Student: The target is a Phage-Barnase-EndoU-ColicinE5/D-RelE like nuclease 3 domain-containing protein from Katanobacteria, possibly just one domain of it: MINTLVNLEDQEEIYTAKSPNGKTIRTHTDYWSKIKNVKHQELKYSLQDALGTISNPDFIHKSLKDDTMQIFYKTQEDGFCLICVVKALNGEGFLVTAYQTKKPKPKGELIWQK

The starting design is a 67-residue minibinder: GSSSFKLSESMLREYNFTKEIVKDYLKNEGPSEKLAELAKKLKNAKSAKEARKYMDEIWDEFAKLIN

The two are predicted to dock like this:
């Protein structure tokens, strides 16, 4: 009885996307809401746009600091680049954050491109 | 007692992944007192609610490394 309280509070729906470099990337609706409504209130794209960026990016870079942090880039129809930051290890991953910019400046190693 | 409390299948997968990514980060990128502290708290969590809290804090710390 008490155990269901945790699940009810989260209202979790699990979303996954398969990246072109073979990673299964997960997120939860609660976490996406935190990204959009608390961290990056300027973000005008949907969770589906983020999943699309992960599954069909223009290119992917590693982070300079962390080989397991991968940064997915996809230019949208309105000219903004949607950037999805993923922590990936051993074929699994989790969406860390997302944001948008007109001038992406990738700094780490390019690890995949269309 | 690390994971004796009840977790959903998806939360257990996230719990295990979160422990592995912190372990990997501390090994390969150098010390972070905050991440090490959070990893210990996550390992010692006594409920699913505590585990969820510490996992979210770990992800918040990783998000700061991007900015």
């Amino acid at each position: 009885m008490i155990n269901t309280l945790v699940n009810l509070e989260d209202q979790e729906e699990i979303y996954t996307a398969k990246s072109p470099n073979g990673k299964t990337i997960r997120t939860h609706t609660d976490y996406w809401s935190k990204i959009k409504n608390v961290k990056h209130q300027e973000l005008k794209y949907s969770l589906q746009d983020a999943l699309g960026t992960i599954s069909n990016p223009d290119f992917i870079h590693k982070s300079l600091k962390d080989d397991t942090m991968q940064i997915f880039y996809k230019t949208q129809e309105d000219g903004f680049c949607l950037i999805c930051v993923v922590k990936a290890l051993n074929g699994e991953g989790f969406l860390v954050t997302a944001y948008q910019t007109k001038k992406p400046k990738p700094k780490g190693e390019l690890i995949w491109q269309k | 007692g690390s994971s004796s409390f009840k977790l959903s299948e998806s939360m257990l997968r996230e719990y295990n992944f979160t422990k592995e990514i912190v372990k990997d980060y501390l090994k390969n990128e150098g010390p972070s007192e905050k991440l090490a502290e959070l990893a210990k708290k996550l390992k010692n969590a006594k409920s699913a609610k505590e585990a969820r809290k510490y996992m979210d804090e770990i992800w918040d710390e990783f998000a700061k490394l991007i900015n």

Where do they meet?

Tutor: Binder helices 1 and 3 lie against target strands carrying R26, H28, K87, L89 and F94. Nearby are the target's helical D30 and Y31 and an acidic loop containing D66. All structures and binding effects here are computed, not measured.

Student: True or false: D24N with D56F strengthens binding.

Tutor: True, predicted binding improves. In helix 3, D56 only grazed target Y31 and K34, whereas F56 packs against target D30 and Y31. In helix 1, N24 still touches target L89 but removes a negative charge near target D66. Either change could help, and this becomes the current lead.

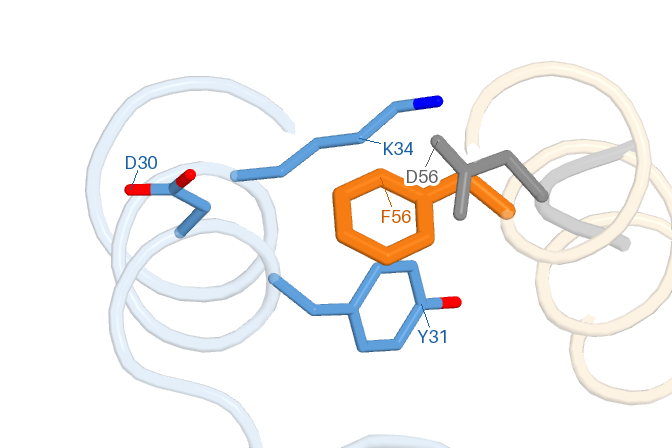
D56F beside target D30, Y31 and K34, with the old side chain gray, the new one orange and target residues blue. Here and below, any dashes link polar atoms that lie close in one sampled model; the discussion ignores those that don't recur across predictions.

Student: Tell me if R13E with R52N compromises binding.

Tutor: Yes, predicted binding is severely compromised, and no reliable pose emerges. R13 only brushed target R26 and E92, but R52 formed salt bridges with target D10 and D30. Losing that positive charge may matter, though the two changes can't be separated.

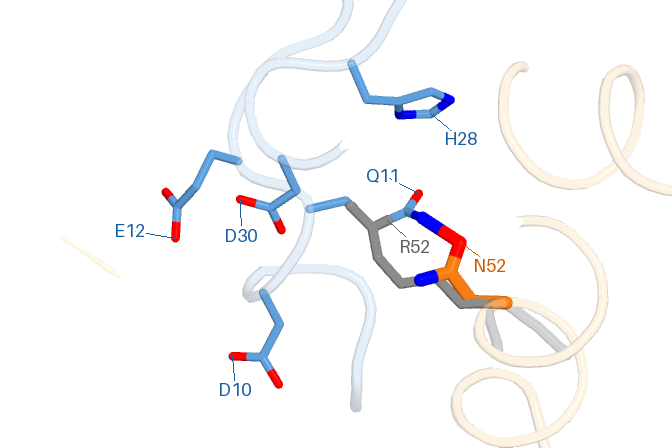
R52N with target D10, E12, H28 and D30.

Student: With S8Y and F17V, is binding tightened or loosened?

Tutor: Seemingly neither, in the model. F17 lay against target L89, E92, G93 and F94, while the smaller valine reaches only E92. Y8 adds a contact with target V6 and the pose shifts, which may compensate. The current lead stays.

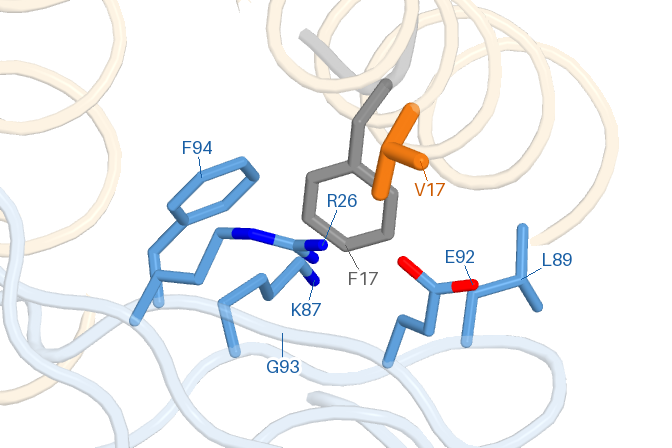
F17V with target L89, E92, G93 and F94.

Student: State how L7M with E29G alters the interaction.

Tutor: The computed interaction is essentially unaltered. Binder position 7 makes no lasting contact either way. G29 gives up both packing and charge repulsion with target D66, which perhaps cancel. Neither change is kept.

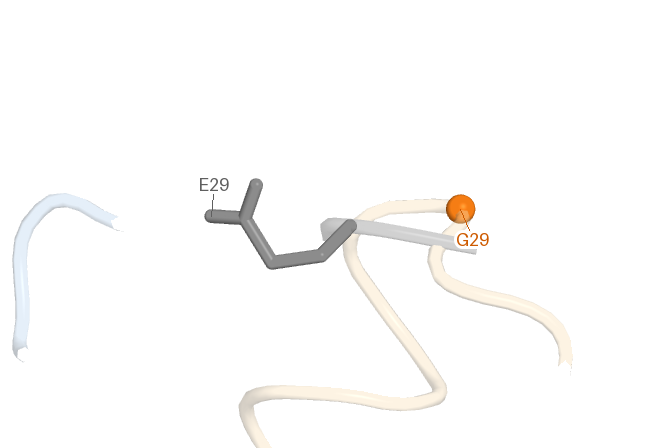
E29G, with the old binder laid onto the new pose and no target residue near enough to draw.

Student: Would the F17L variant be a stronger or a weaker candidate?

Tutor: Neither; it is predicted to be equivalent. Leucine loses target L89 but still covers E92, G93 and F94, so an aromatic ring seems dispensable here. The current lead retains F17.

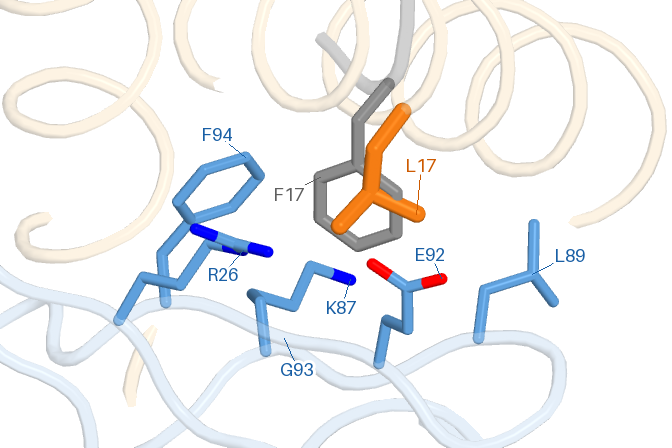
F17L with target L89, E92, G93 and F94.

Student: True or false: F56L strengthens binding.

Tutor: False; predicted binding gets weaker. Leucine keeps target Y31 but loses D30, and binder D60 loses a backbone hydrogen bond with target Y31. The broad, flat ring probably covers this surface better, so F56 stays.

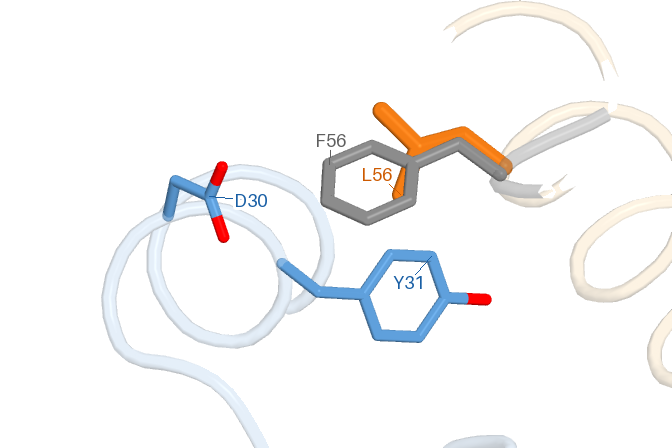
F56L with target D30 and Y31.

Student: Tell me if W59L compromises binding.

Tutor: It doesn't; it strengthens predicted binding. Tryptophan touched target H28, Y31 and F94. Leucine keeps the latter two, while binder F56 now reaches target H28 and binder E14 reaches target F94. Less bulk may let these neighbors settle closer. L59 joins the current lead.

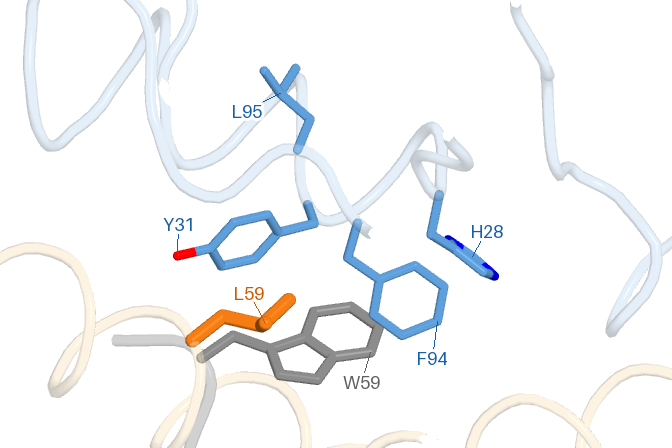
W59L with target H28, Y31 and F94.

Student: With F17Y and I21D, is binding tightened or loosened?

Tutor: Greatly loosened, by the look of the prediction, which yields no trustworthy pose. I21 rested against target K87 and L89, beside the patch F17 covered. Burying a carboxylate there could be costly, but tyrosine may contribute too.

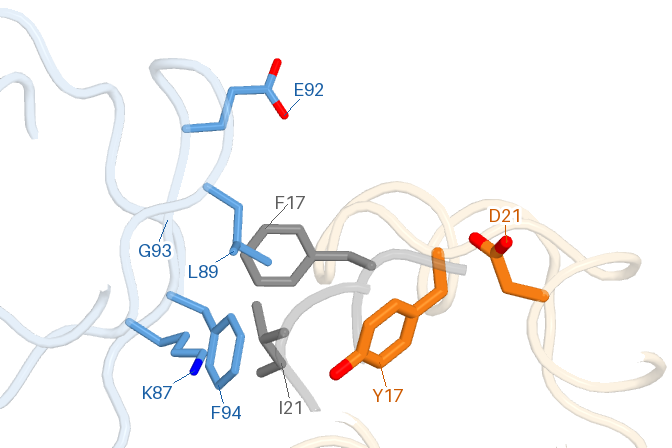
F17Y and I21D with target K87, L89, E92, G93 and F94.

Student: State how I21M alters the interaction.

Tutor: The predicted interaction is sharply diminished, again without a dependable pose. Methionine is hydrophobic too, but longer and more flexible than the isoleucine that met target K87 and L89. Shape may matter, though no new contacts are available to explain the result.

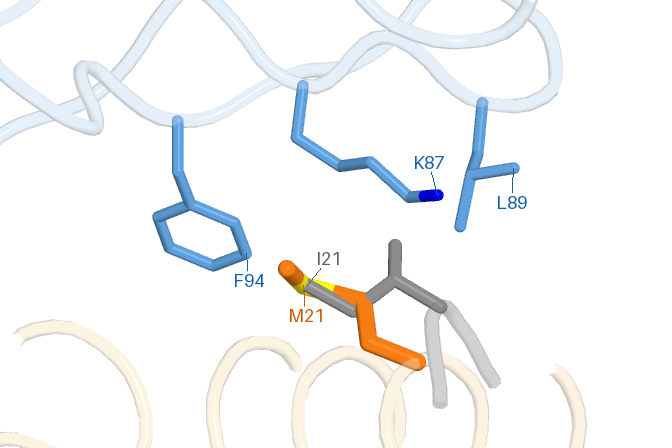
I21M with target K87, L89 and F94.

Student: Would the N24Q variant be a stronger or a weaker candidate?

Tutor: Neither, the model suggests. The longer amide trades target L89 for T68, while binder E20 picks up L89. It looks like an even exchange and isn't kept.

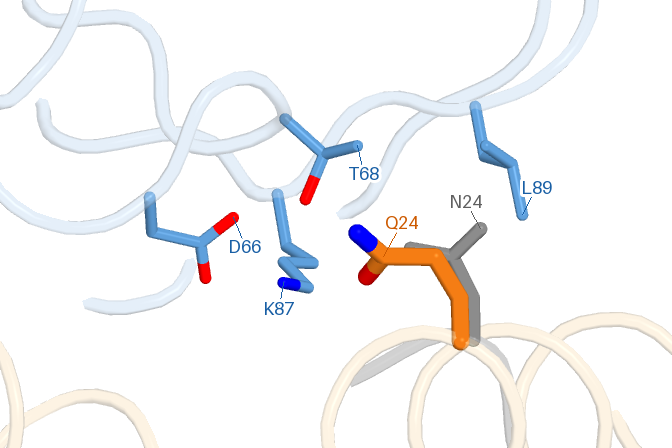
N24Q with target D66, T68, K87 and L89.

Student: True or false: E14S with N24D strengthens binding.

Tutor: True, predicted binding improves greatly. Binder E14 packed against target I14 and F94. Serine keeps F94 and hydrogen-bonds to target R26 and H28, and binder S10 gains hydrogen bonds to target R26. A small hydroxyl side chain plausibly lets helix 1 approach the strand. D24 restores the starting residue and still touches target L89. The new contacts point toward serine without isolating it, and both changes enter the current lead.

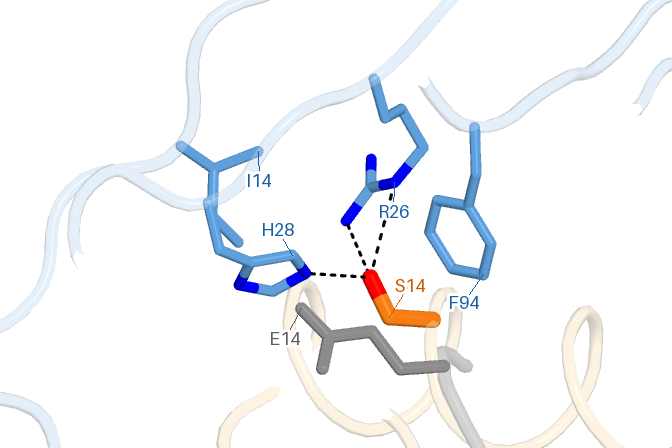
E14S with target I14, R26, H28 and F94.

Student: Tell me if I21M with N28R compromises binding.

Tutor: Yes, predicted binding is compromised. M21 exchanges target L89 for F94 while keeping K87. Binder N28 had no stable contact; arginine forms a salt bridge with target D66 and a hydrogen bond to T68, but sits near the positive K87. Extra contacts don't guarantee a gain.

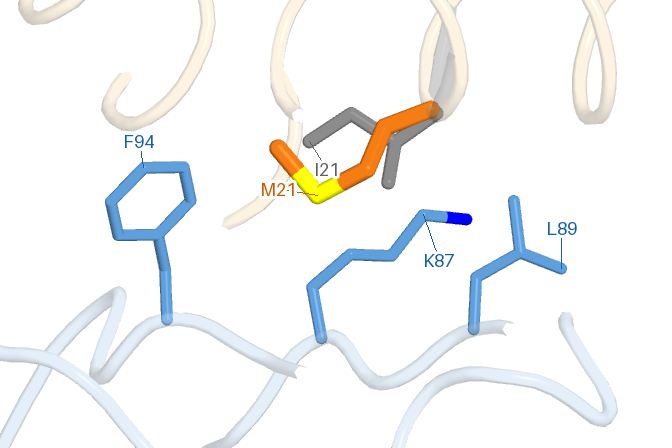
I21M with target K87, L89 and F94.

Student: With E29R and F62H, is binding tightened or loosened?

Tutor: Much loosened, according to the model. R29 still touches target D66 and removes the repulsion. H62 keeps phenylalanine's contact with target K87 and adds a hydrogen bond. Both sound favorable, yet binder S14 loses target F94 and binder I21 loses target L89. Disturbed packing may outweigh the polar gains, though the responsible change is unclear.

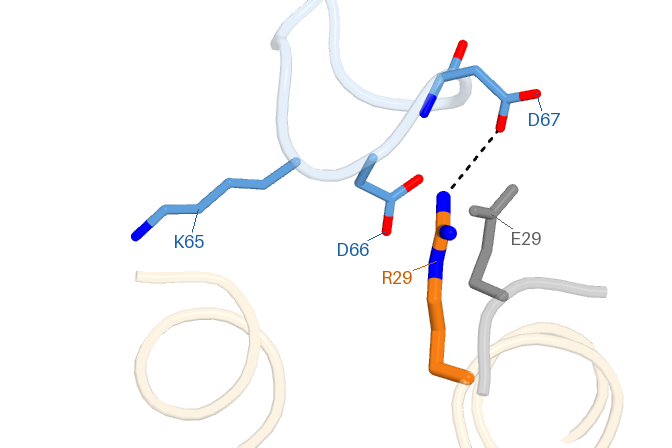
E29R with target K65, D66 and D67.

Student: State how I21M with E29L alters the interaction.

Tutor: It leaves the predicted interaction about the same. M21 again swaps target L89 for F94. L29 touches target D66 without repelling it, and binder R13 and D24 gain salt bridges with target E92 and K87, respectively. Methionine's cost thus seems to depend on its surroundings. The current lead stands.

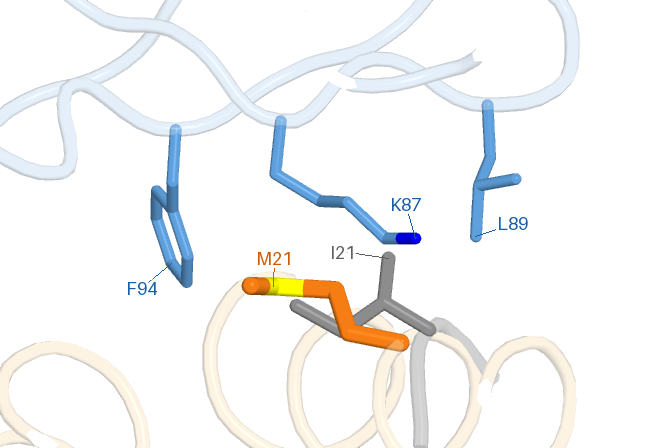
I21M with target K87, L89 and F94.

Student: Would the variant with S8V and F17Y be a stronger or a weaker candidate?

Tutor: Weaker, the prediction suggests. Neither serine nor valine at binder position 8 makes a lasting contact. Y17 keeps phenylalanine's packing and hydrogen-bonds to the target backbone at K87, L89 and E92. The contacts don't explain the decline, though shielding a hydroxyl from water may cost more than those bonds repay.

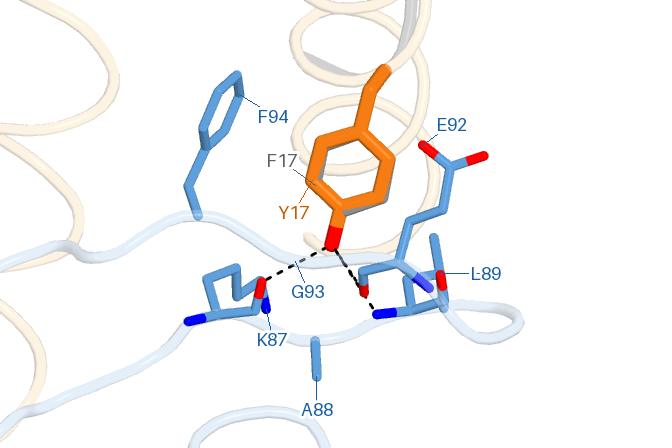
F17Y with target K87, L89, E92, G93 and F94.

Student: True or false: R52K with I66E strengthens binding.

Tutor: True, computed binding improves. K52 preserves arginine's salt bridges with target E12 and D30. Binder I66 packed against target M69 and V85; glutamate keeps M69, loses V85 and hydrogen-bonds to target S63, which may suit this partly polar edge. Binder R13 also gains a salt bridge with target E92. The changes share the credit and enter the current lead.

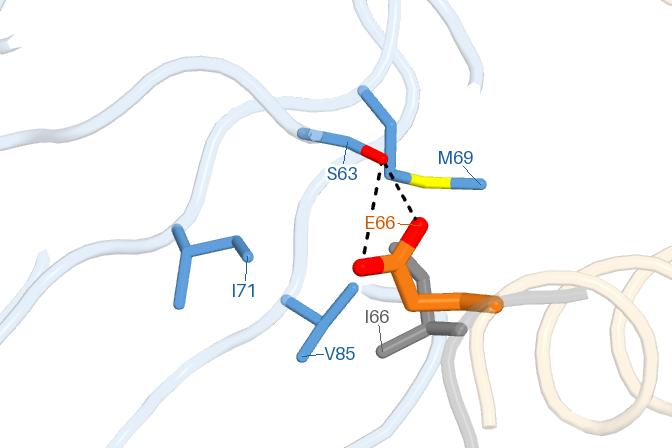
I66E with target S63, M69, I71 and V85.

Student: Tell me if N28R with N67Q compromises binding.

Tutor: No, predicted binding is intact, though no better. Both binder asparagines lacked stable contacts. R28 again bonds with target D66 and T68 near the like-charged K87, and Q67 makes a backbone hydrogen bond with target K65. Binder E29 loses its packing against target D66, perhaps offsetting these gains. Neither change is kept.

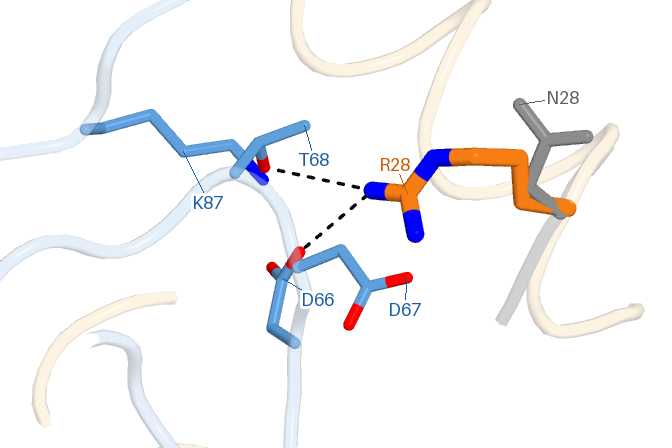
N28R with target D66, D67, T68 and K87.

Student: Which design comes out best overall?

Tutor: The one carrying E14S, R52K, D56F, W59L and I66E, predicted to bind far better than the start: GSSSFKLSESMLRSYNFTKEIVKDYLKNEGPSEKLAELAKKLKNAKSAKEAKKYMFEILDEFAKLEN

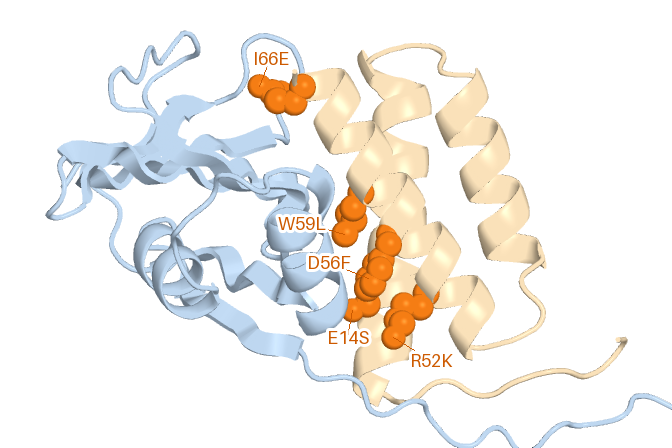
The final complex, with the target pale blue, the binder pale orange and side chains that differ from the start as orange spheres.

Student: What does this target want from a binder?

Tutor: On helix 1, the predictions favor small hydroxyl side chains at 10 and 14, hydrogen-bonding to the target's R26 and H28 region. They favor phenylalanine or leucine at 17 and isoleucine at 21 over the target strands around L89.

On helix 3, they favor phenylalanine at 56 and leucine at 59 against target Y31, with a positive charge at 52 facing target E12 and D30. The best design also pairs D60 with target K34 and K39, packs F62 against target M69 and K87, and points E66 toward target S63.

They argue against leucine at binder position 56 and tryptophan at 59, and make methionine at 21 a risk. Tyrosine at 17, aspartate at 21, and the pairs R13E with R52N and E29R with F62H are suspect, though each change was tested only alongside another. Adding arginine near the target's acidic loop brings no predicted gain in these variants.